# Mutating a minibinder against Csm2

The target is the CRISPR type III A-associated protein Csm2 from Chloroflexota.

Target sequence: MELTAKDWAKAEAIARELAHDVDRNELGKIVSYARRSRDVGRVIELARGLPASGYVRSGRTRSYLTRIADTLQNNLAGITDGEQALAILAWAFRLMTTYQTELGTRKAQGRKSKRSG

Starting binder sequence: MKKELSEDEKEFLKLIKKPSPSTVKLYKELTEESLEEINAKDMSPQFREGVKEFIKESEPLKINPEKAKRLEKKVQ

Folding the sequences together gives this model.
């Protein structure tokens, strides 16, 4: 799938918006699911709807799902080609670290890889 | 008030409850199919630099080195 300049700008915007609020690997998990299901619009609906449903108990999980849903809806709303949307998402995931502050923010977001005990 | 969950809602819930996969696993899953479909001329300069960083970061992961080399050429 060949992306236009507007498509690359959307991938960049998604990466920028999520870099500070969402763990990259949580986004990657969702992007991988979207690739298998091949329906980005449905994935956005799931990410938006399930936090309010009572089935997601973790507040942190509800928060990052809401962030992902809002960001993707805002940046992908005009995309009619599902394969184009998938390609944009995959590149946003790959390049998300470009917009995370260097190693300092990554360390804080990584929580020392696991909660140190 | 409980609603019935569709099959994709159930599957999505299972996904979000799993621990995050490693970066290596995600890069392998998400990289191998799309590296050949990039048009670097339409990227912003900052995003193009990000692709160069991705190539550098992925090299120790041995994610299809021939495709990584083609990507490197496209972003030069």
């Amino acid at each position: 799938m060949e992306l236009t300049a507007k498509d690359w700008a959307k991938a960049e915007a998604i990466a920028r918006e999520l870099a500070h609020d969402v763990d990259r690997n949580e986004l990657g998990k969702i992007v991988s699911y979207a690739r298998r299901s091949r329906d980005v619009g449905r994935v956005i609906e799931l990410a938006r709807g399930l936090p309010a449903s009572g089935y997601v108990r973790s507040g942190r999980t509800r928060s990052y799902l809401t962030r992902i849903a809002d960001t993707l809806q805002n940046n992908l709303a005009g995309i009619t080609d599902g394969e184009q949307a998938l390609a944009i998402l995959a590149w946003a995931f790959r390049l998300m670290t470009t917009y995370q502050t260097e190693l300092g923010t990554r360390k804080a977001q990584g929580r020392k890889s696991k909660r140190s005990g | 008030m409980k609603k019935e969950l569709s099959e994709d809602e159930k599957e999505f819930l299972k996904l979000i409850k799993k621990p995050s996969p490693s970066t290596v696993k995600l890069y392998k899953e998400l990289t191998e199919e799309s590296l050949e479909e990039i048009n670097a001329k339409d990227m912003s300069p900052q995003f193009r630099e990000g692709v160069k960083e991705f190539i550098k970061e992925s090299e120790p992961l041995k994610i299809n080195p021939e495709k990584a080399k083609r990507l490197e050429k496209k972003v030069q």

All structures and binding effects here are computed estimates that only experiments could confirm.

## E9K + L13I + L30A + F47L

Problem: The first parent, the starting binder, has no reliable placement on the target. What happens if E9K + L13I + L30A + F47L reverses a charge and reshapes hydrophobic side chains across its three helices?

Solution: The candidate comes out behind in the prediction and is dropped. It also lacks a reliable placement, so contacts cannot explain why.

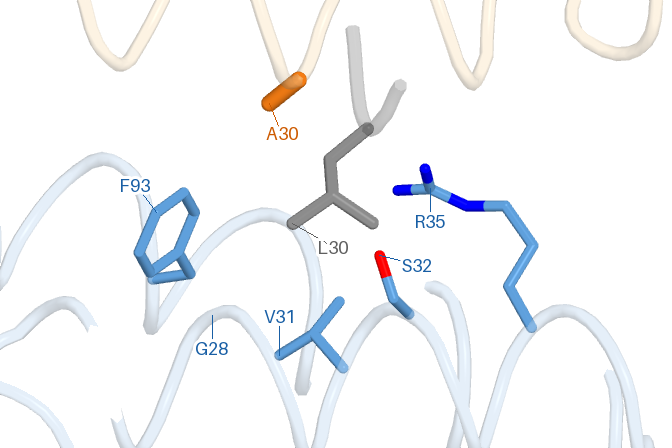
Binder mutation L30A with target G28, V31, S32, R35 and F93; close-ups show old side chains in gray, new ones in orange and target residues in blue. The close-ups each come from a single predicted structure, whose polar contacts are dashed; the text goes by what most predictions agree on, which may be fewer bonds.

## E11R + P21S + I38E + F47T

Problem: E11R + P21S + I38E + F47T reverses a charge in the binder's helix 1 and puts polar residues in its loops and helix 3. The old residues have no established contacts. Does this help?

Solution: Predicted binding is weaker, and the parent stays. The binding mode remains unresolved, leaving no structural explanation.

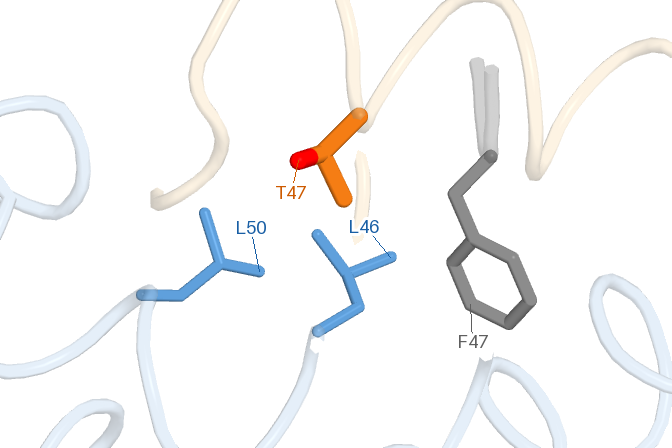
Binder mutation F47T with target L46 and L50, the two binders overlaid.

## K18R + F54Y

Problem: K18R + F54Y keeps a positive charge in a binder loop and adds a hydroxyl to a ring in helix 3, both without known partners. How does this conservative pair fare?

Solution: It is computed to be unfavorable and is discarded. No dependable interface emerges to interpret.

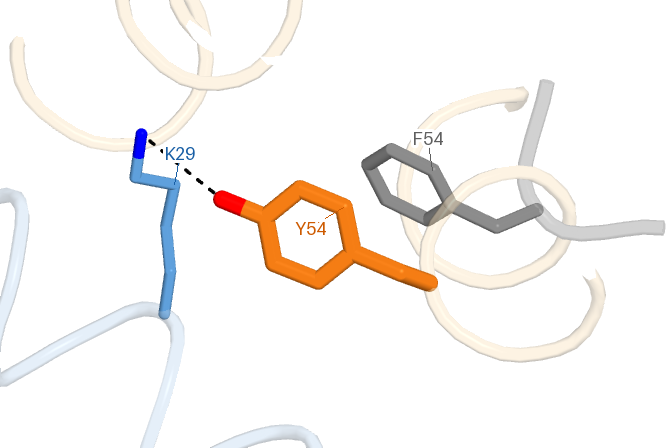
Binder mutation F54Y with target K29, the two binders overlaid.

## E11K + I16M

Problem: In the binder's helix 1, still without defined contacts, E11K + I16M reverses a charge and swaps a branched side chain for a flexible one. What follows?

Solution: The parent stays ahead in the prediction. This candidate's position on the target is just as uncertain.

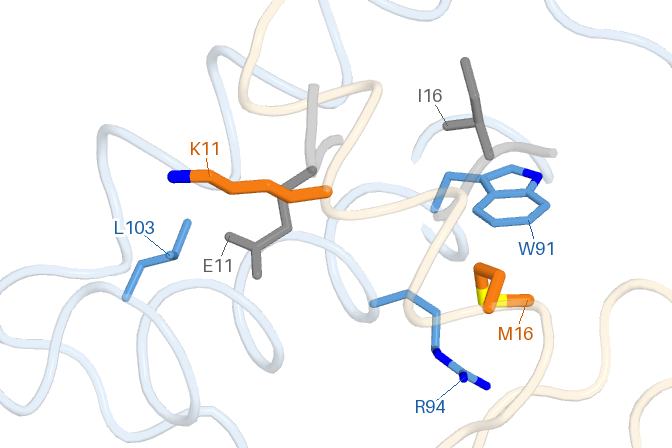
Binder mutations I16M and E11K with target W91, R94 and L103, the two binders overlaid.

## M43Y + S44Y

Problem: M43Y + S44Y puts aromatic rings in the binder loop before helix 3, which has no assigned partners. Does the extra bulk help?

Solution: Predicted binding is weaker, so neither tyrosine is kept. Without a trustworthy complex, the cause is unclear.

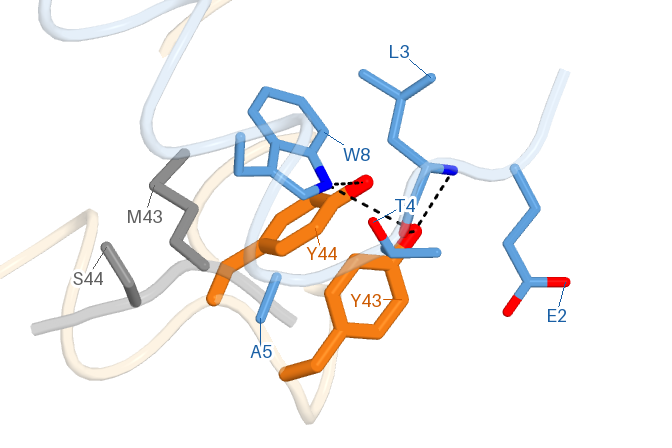
Binder mutations M43Y and S44Y with target E2, L3, T4, A5 and W8, the two binders overlaid.

## K3R + T23N + L26V + G50D

Problem: K3R + T23N + L26V + G50D alters the binder's opening loop, helix 2 and helix 3, where it adds a negative charge. None of the old residues has an established contact. What is the effect?

Solution: The candidate comes out far ahead in the prediction and becomes the parent, now with a defined binding mode. The backbone of binder R3 hydrogen-bonds to target Y55, N23 rests against target R24 and N25, and V26 against target G28 and F93.

Binder D50 forms a salt bridge with target R16 and both packs against and hydrogen-bonds to target Y99, although target E12 brings a like charge close. Glycine has no side chain to do this, so D50 may be an anchor, but the four mutations share the credit.

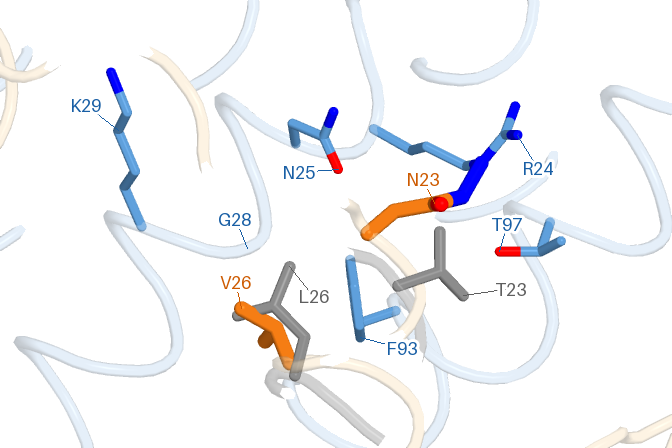
Binder mutations L26V and T23N with target R24, N25, G28, K29, F93 and T97.

## K2R + L30V

Problem: Binder K2 lies against target G54 and Y55. L30, in helix 2, packs against target R35 and F93, and its backbone hydrogen-bonds to target R94. How does K2R + L30V compare?

Solution: Predicted binding is much weaker, and the parent is retained. The defined binding mode disappears. Valine is shorter and less suited to helices than leucine, which may matter, though K2R could also contribute.

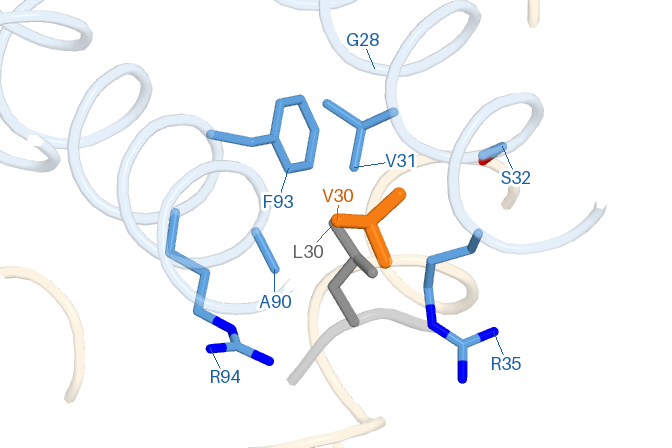
Binder mutation L30V with target G28, V31, S32, R35, A90, F93 and R94.

## K2H + L15F + E29V + E33L

Problem: Binder K2 touches target G54 and Y55, and L15 in helix 1 touches target K29 and Y33. In helix 2, E29 forms a salt bridge with target R35, and E33 with target R35 and R94. What does K2H + L15F + E29V + E33L do?

Solution: It is computed to be strongly unfavorable and is rejected. No reliable placement survives. Hydrophobic residues cannot balance the target's arginines, a plausible cause among several simultaneous changes.

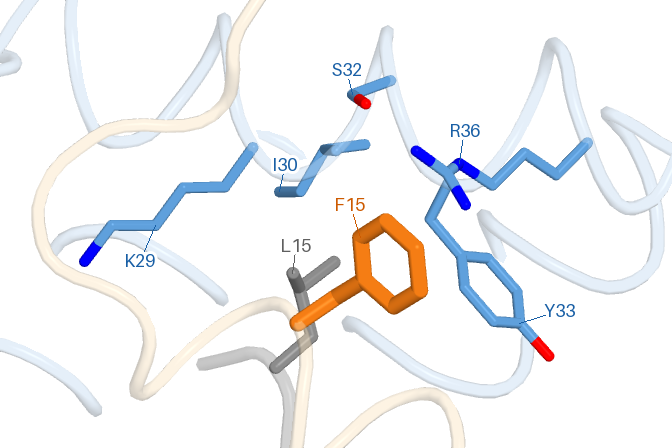
Binder mutation L15F with target K29, I30, S32, Y33 and R36.

## L13M + L30R

Problem: Binder L13, in helix 1, packs against target Y55, while L30 meets target R35, F93 and R94. What comes of L13M + L30R?

Solution: The candidate falls far behind in the prediction and is set aside, with no settled position on the target. Arginine would bring positive charge to an already positive patch and may fit it less well than leucine. The methionine's share is unknown.

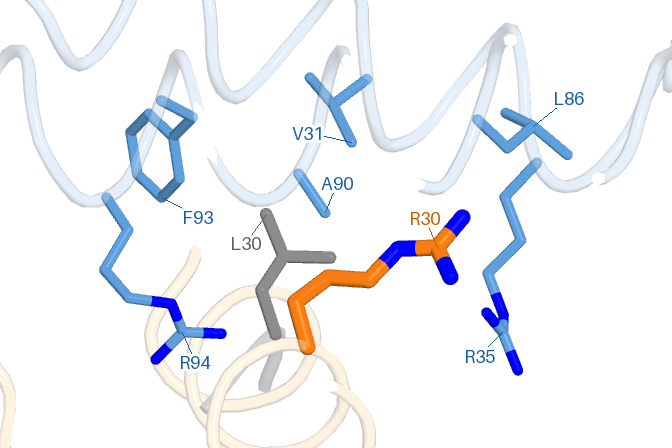
Binder mutation L30R with target V31, R35, L86, A90, F93 and R94.

## P19R + S22K

Problem: In the loop before helix 2, binder P19 only grazes target K29, and S22 has no consistent partner. How does P19R + S22K fare?

Solution: Predicted binding is far weaker, so the parent stands. The sparse old contacts do not explain why the interface becomes uncertain. Losing proline's rigidity or adding positive charge near target K29 might be responsible.

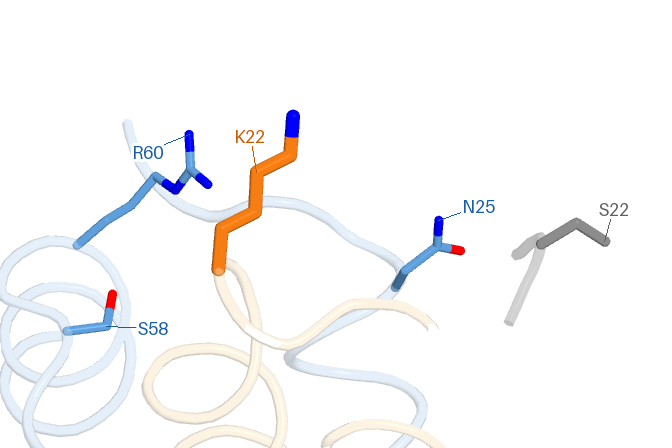
Binder mutation S22K with target N25, S58 and R60, overlaid on the parent complex.

## E37Q + F47Y

Problem: Binder E37, in helix 2, touches target L3, hydrogen-bonds to and packs against target W91, and forms a salt bridge with target R94. F47, in helix 3, lies against target W8, E12 and L95. What results from E37Q + F47Y?

Solution: The pair is computed to be highly unfavorable and is not kept. The complex is no longer well defined. Glutamine cannot form the salt bridge, and tyrosine's hydroxyl may sit poorly on a largely hydrophobic patch; either could matter.

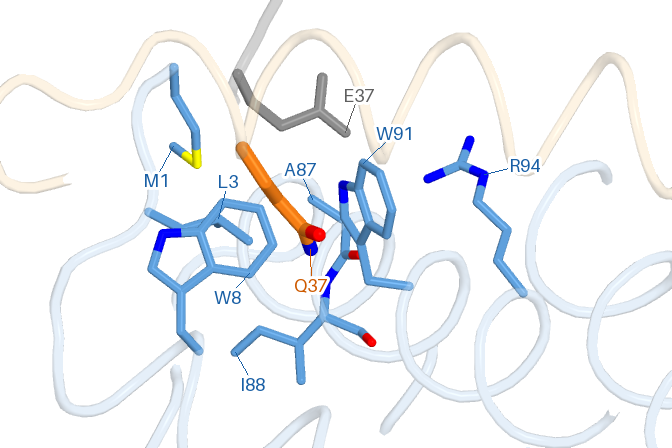
Binder mutation E37Q with target M1, L3, W8, A87, I88, W91 and R94, overlaid on the parent complex.

## E29A + L35F

Problem: Along the binder's helix 2, E29 pairs with the charge of target R35, and L35 rests on target W91. Does E29A + L35F improve on this?

Solution: The parent remains far ahead in the prediction, and the candidate has no dependable placement. Both replacements of binder E29 remove its charge, suggesting that the salt bridge matters, but neither comes alone. Phenylalanine could also crowd target W91.

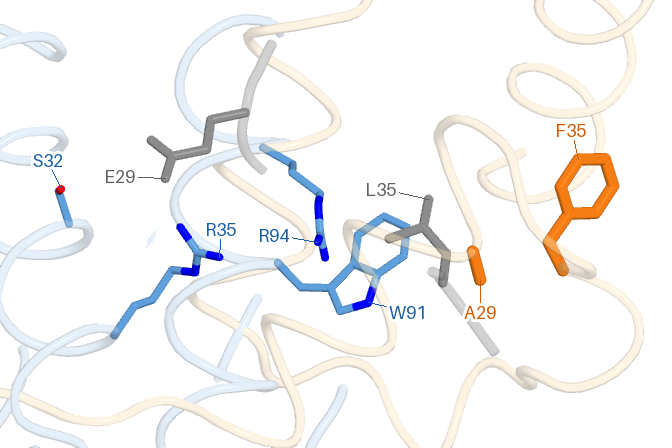
Binder mutations L35F and E29A with target S32, R35, W91 and R94, overlaid on the parent complex.

## K18D + L30V + N39W + M43I

Problem: In the binder's loops, the K18 backbone hydrogen-bonds to target K29, N39 brushes target E2 and W8, and M43 packs against target W8. L30 meets target R35, F93 and R94. What about K18D + L30V + N39W + M43I?

Solution: Predicted binding drops sharply, and the candidate is discarded. Its binding mode is unresolved. L30V again accompanies a large loss, which points toward a preference for leucine without isolating it.

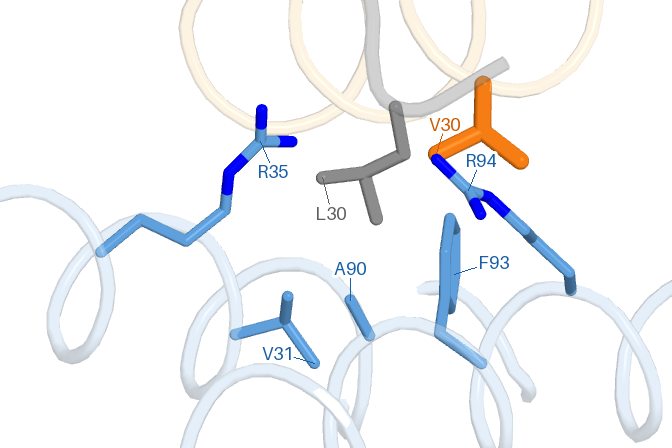
Binder mutation L30V with target V31, R35, A90, F93 and R94.

## L13Y + F54W

Problem: Binder L13 touches target Y55, and F54, in helix 3, packs against target W91, R94 and L95. How does enlarging both with L13Y + F54W turn out?

Solution: It is computed to be favorable and becomes the parent. Binder Y13 reaches target L50, Y55 and V56 and hydrogen-bonds to the Y55 backbone. W54 keeps the old packing and adds a hydrogen bond to the backbone of target R94, which phenylalanine's ring cannot donate. Larger rings probably cover these patches better, though their effects are not separated.

Elsewhere, binder R3 trades its bond to target Y55 for hydrogen bonds to the backbone of target G49 and S53, and the binder's D8 loses a backbone bond to target Y33.

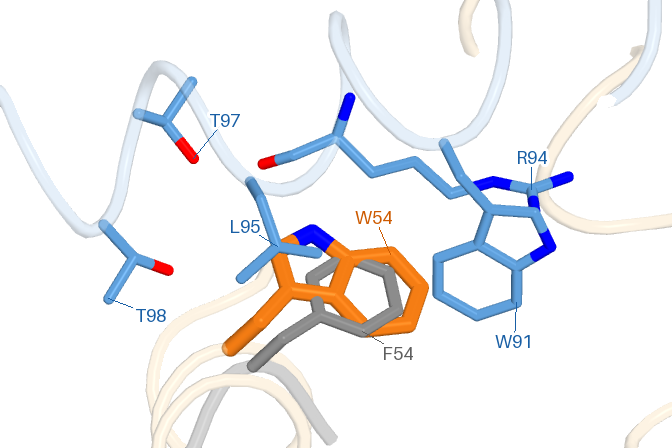
Binder mutation F54W with target W91, R94, L95, T97 and T98.

## L5V + E33D

Problem: Binder L5, in the opening loop, lies against target L50 and Y55, and E33 forms salt bridges with target R35 and R94. What happens when L5V + E33D shortens both?

Solution: The candidate comes out far behind in the prediction, loses its defined placement and is dropped. Hydrophobicity and charge are preserved, so one or both positions probably need the longer reach.

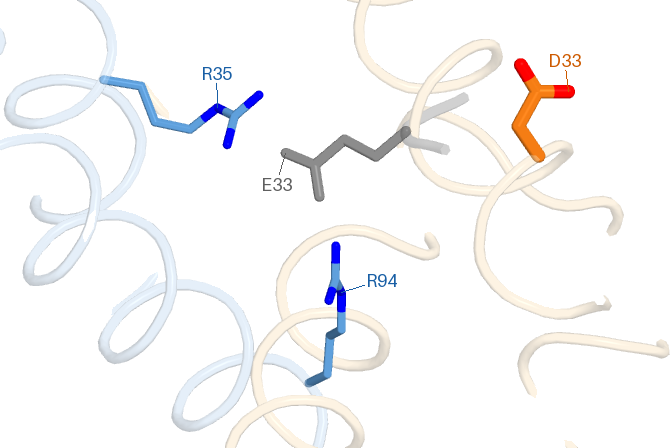
Binder mutation E33D with target R35 and R94, overlaid on the parent complex.

## Y13W + P21I

Problem: Binder Y13 packs against target L50, Y55 and V56 and hydrogen-bonds to the Y55 backbone. P21, in a loop, has no lasting contact. What does Y13W + P21I bring?

Solution: Predicted binding is stronger, and this candidate becomes the parent. Binder W13 keeps the same packing partners without the hydrogen bond, while I21 stays clear of the target. A broad ring may matter more here than that bond, although I21 could act indirectly through the loop.

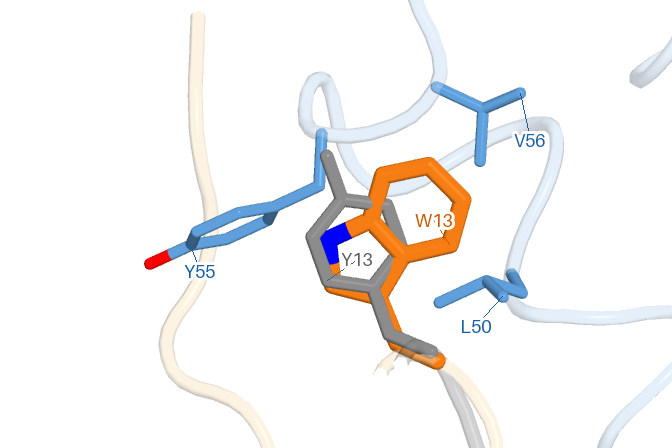
Binder mutation Y13W with target L50, Y55 and V56.

## K41R + F47A

Problem: Binder K41, in a loop, makes only glancing contact with target E2, and F47 packs against target W8, E12 and L95. How does K41R + F47A fare?

Solution: It is computed to be strongly unfavorable, and the parent is kept. Binder R41 finds no steady partner. A47 still touches target W8 and its backbone hydrogen-bonds to target E12, but it no longer reaches target L95. Binder V51 gains contact with target W8, while W54 loses target L95 and D42 loses target A5. Removing the ring probably loosens packing throughout this region, though K41R is not ruled out.

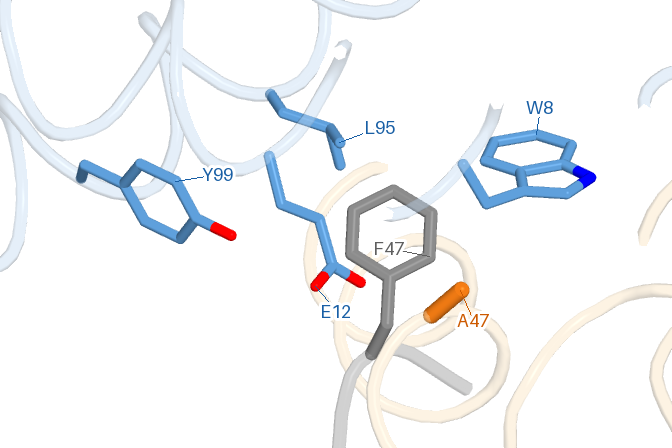
Binder mutation F47A with target W8, E12, L95 and Y99.

## The resulting design

The best design carries K3R + L13W + P21I + T23N + L26V + G50D + F54W. It comes out far ahead of the start in the prediction, with a confidently modelled interface.

Final binder sequence: MKRELSEDEKEFWKLIKKPSISNVKVYKELTEESLEEINAKDMSPQFREDVKEWIKESEPLKINPEKAKRLEKKVQ

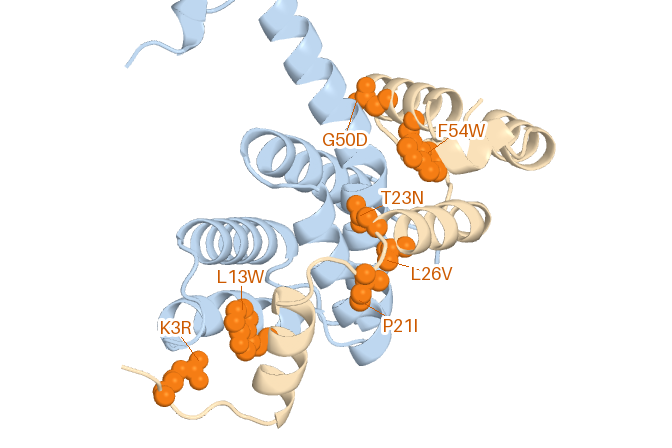
The whole complex, with the target in pale blue, the binder in pale orange and side chains that differ from the start as orange spheres.

## What the target wants from a binder

The predictions favor large hydrophobic side chains on the target's greasy patches. Binder W13 covers target L50, Y55 and V56 with support from L5, while binder F12 packs against target I30, Y33, L46, A47, L50 and L65. Binder L30 meets target F93, F47 meets target W8 and L95, and W54 lies against target W91, R94 and L95.

They also favor acids facing the target's arginines: binder D8 at target R42, E29 and E33 at target R35, E37 at target R94, and D50 at target R16. Binder R3 adds hydrogen bonds to the backbone of target G49 and S53.

The predictions argue against neutralizing the binder's helix 2 acids, shortening its L5 or E33, replacing its L30 or F47, and adding positive charge at its positions 19 and 22. Every mutation comes in a group, so each preference for an individual position remains an inference.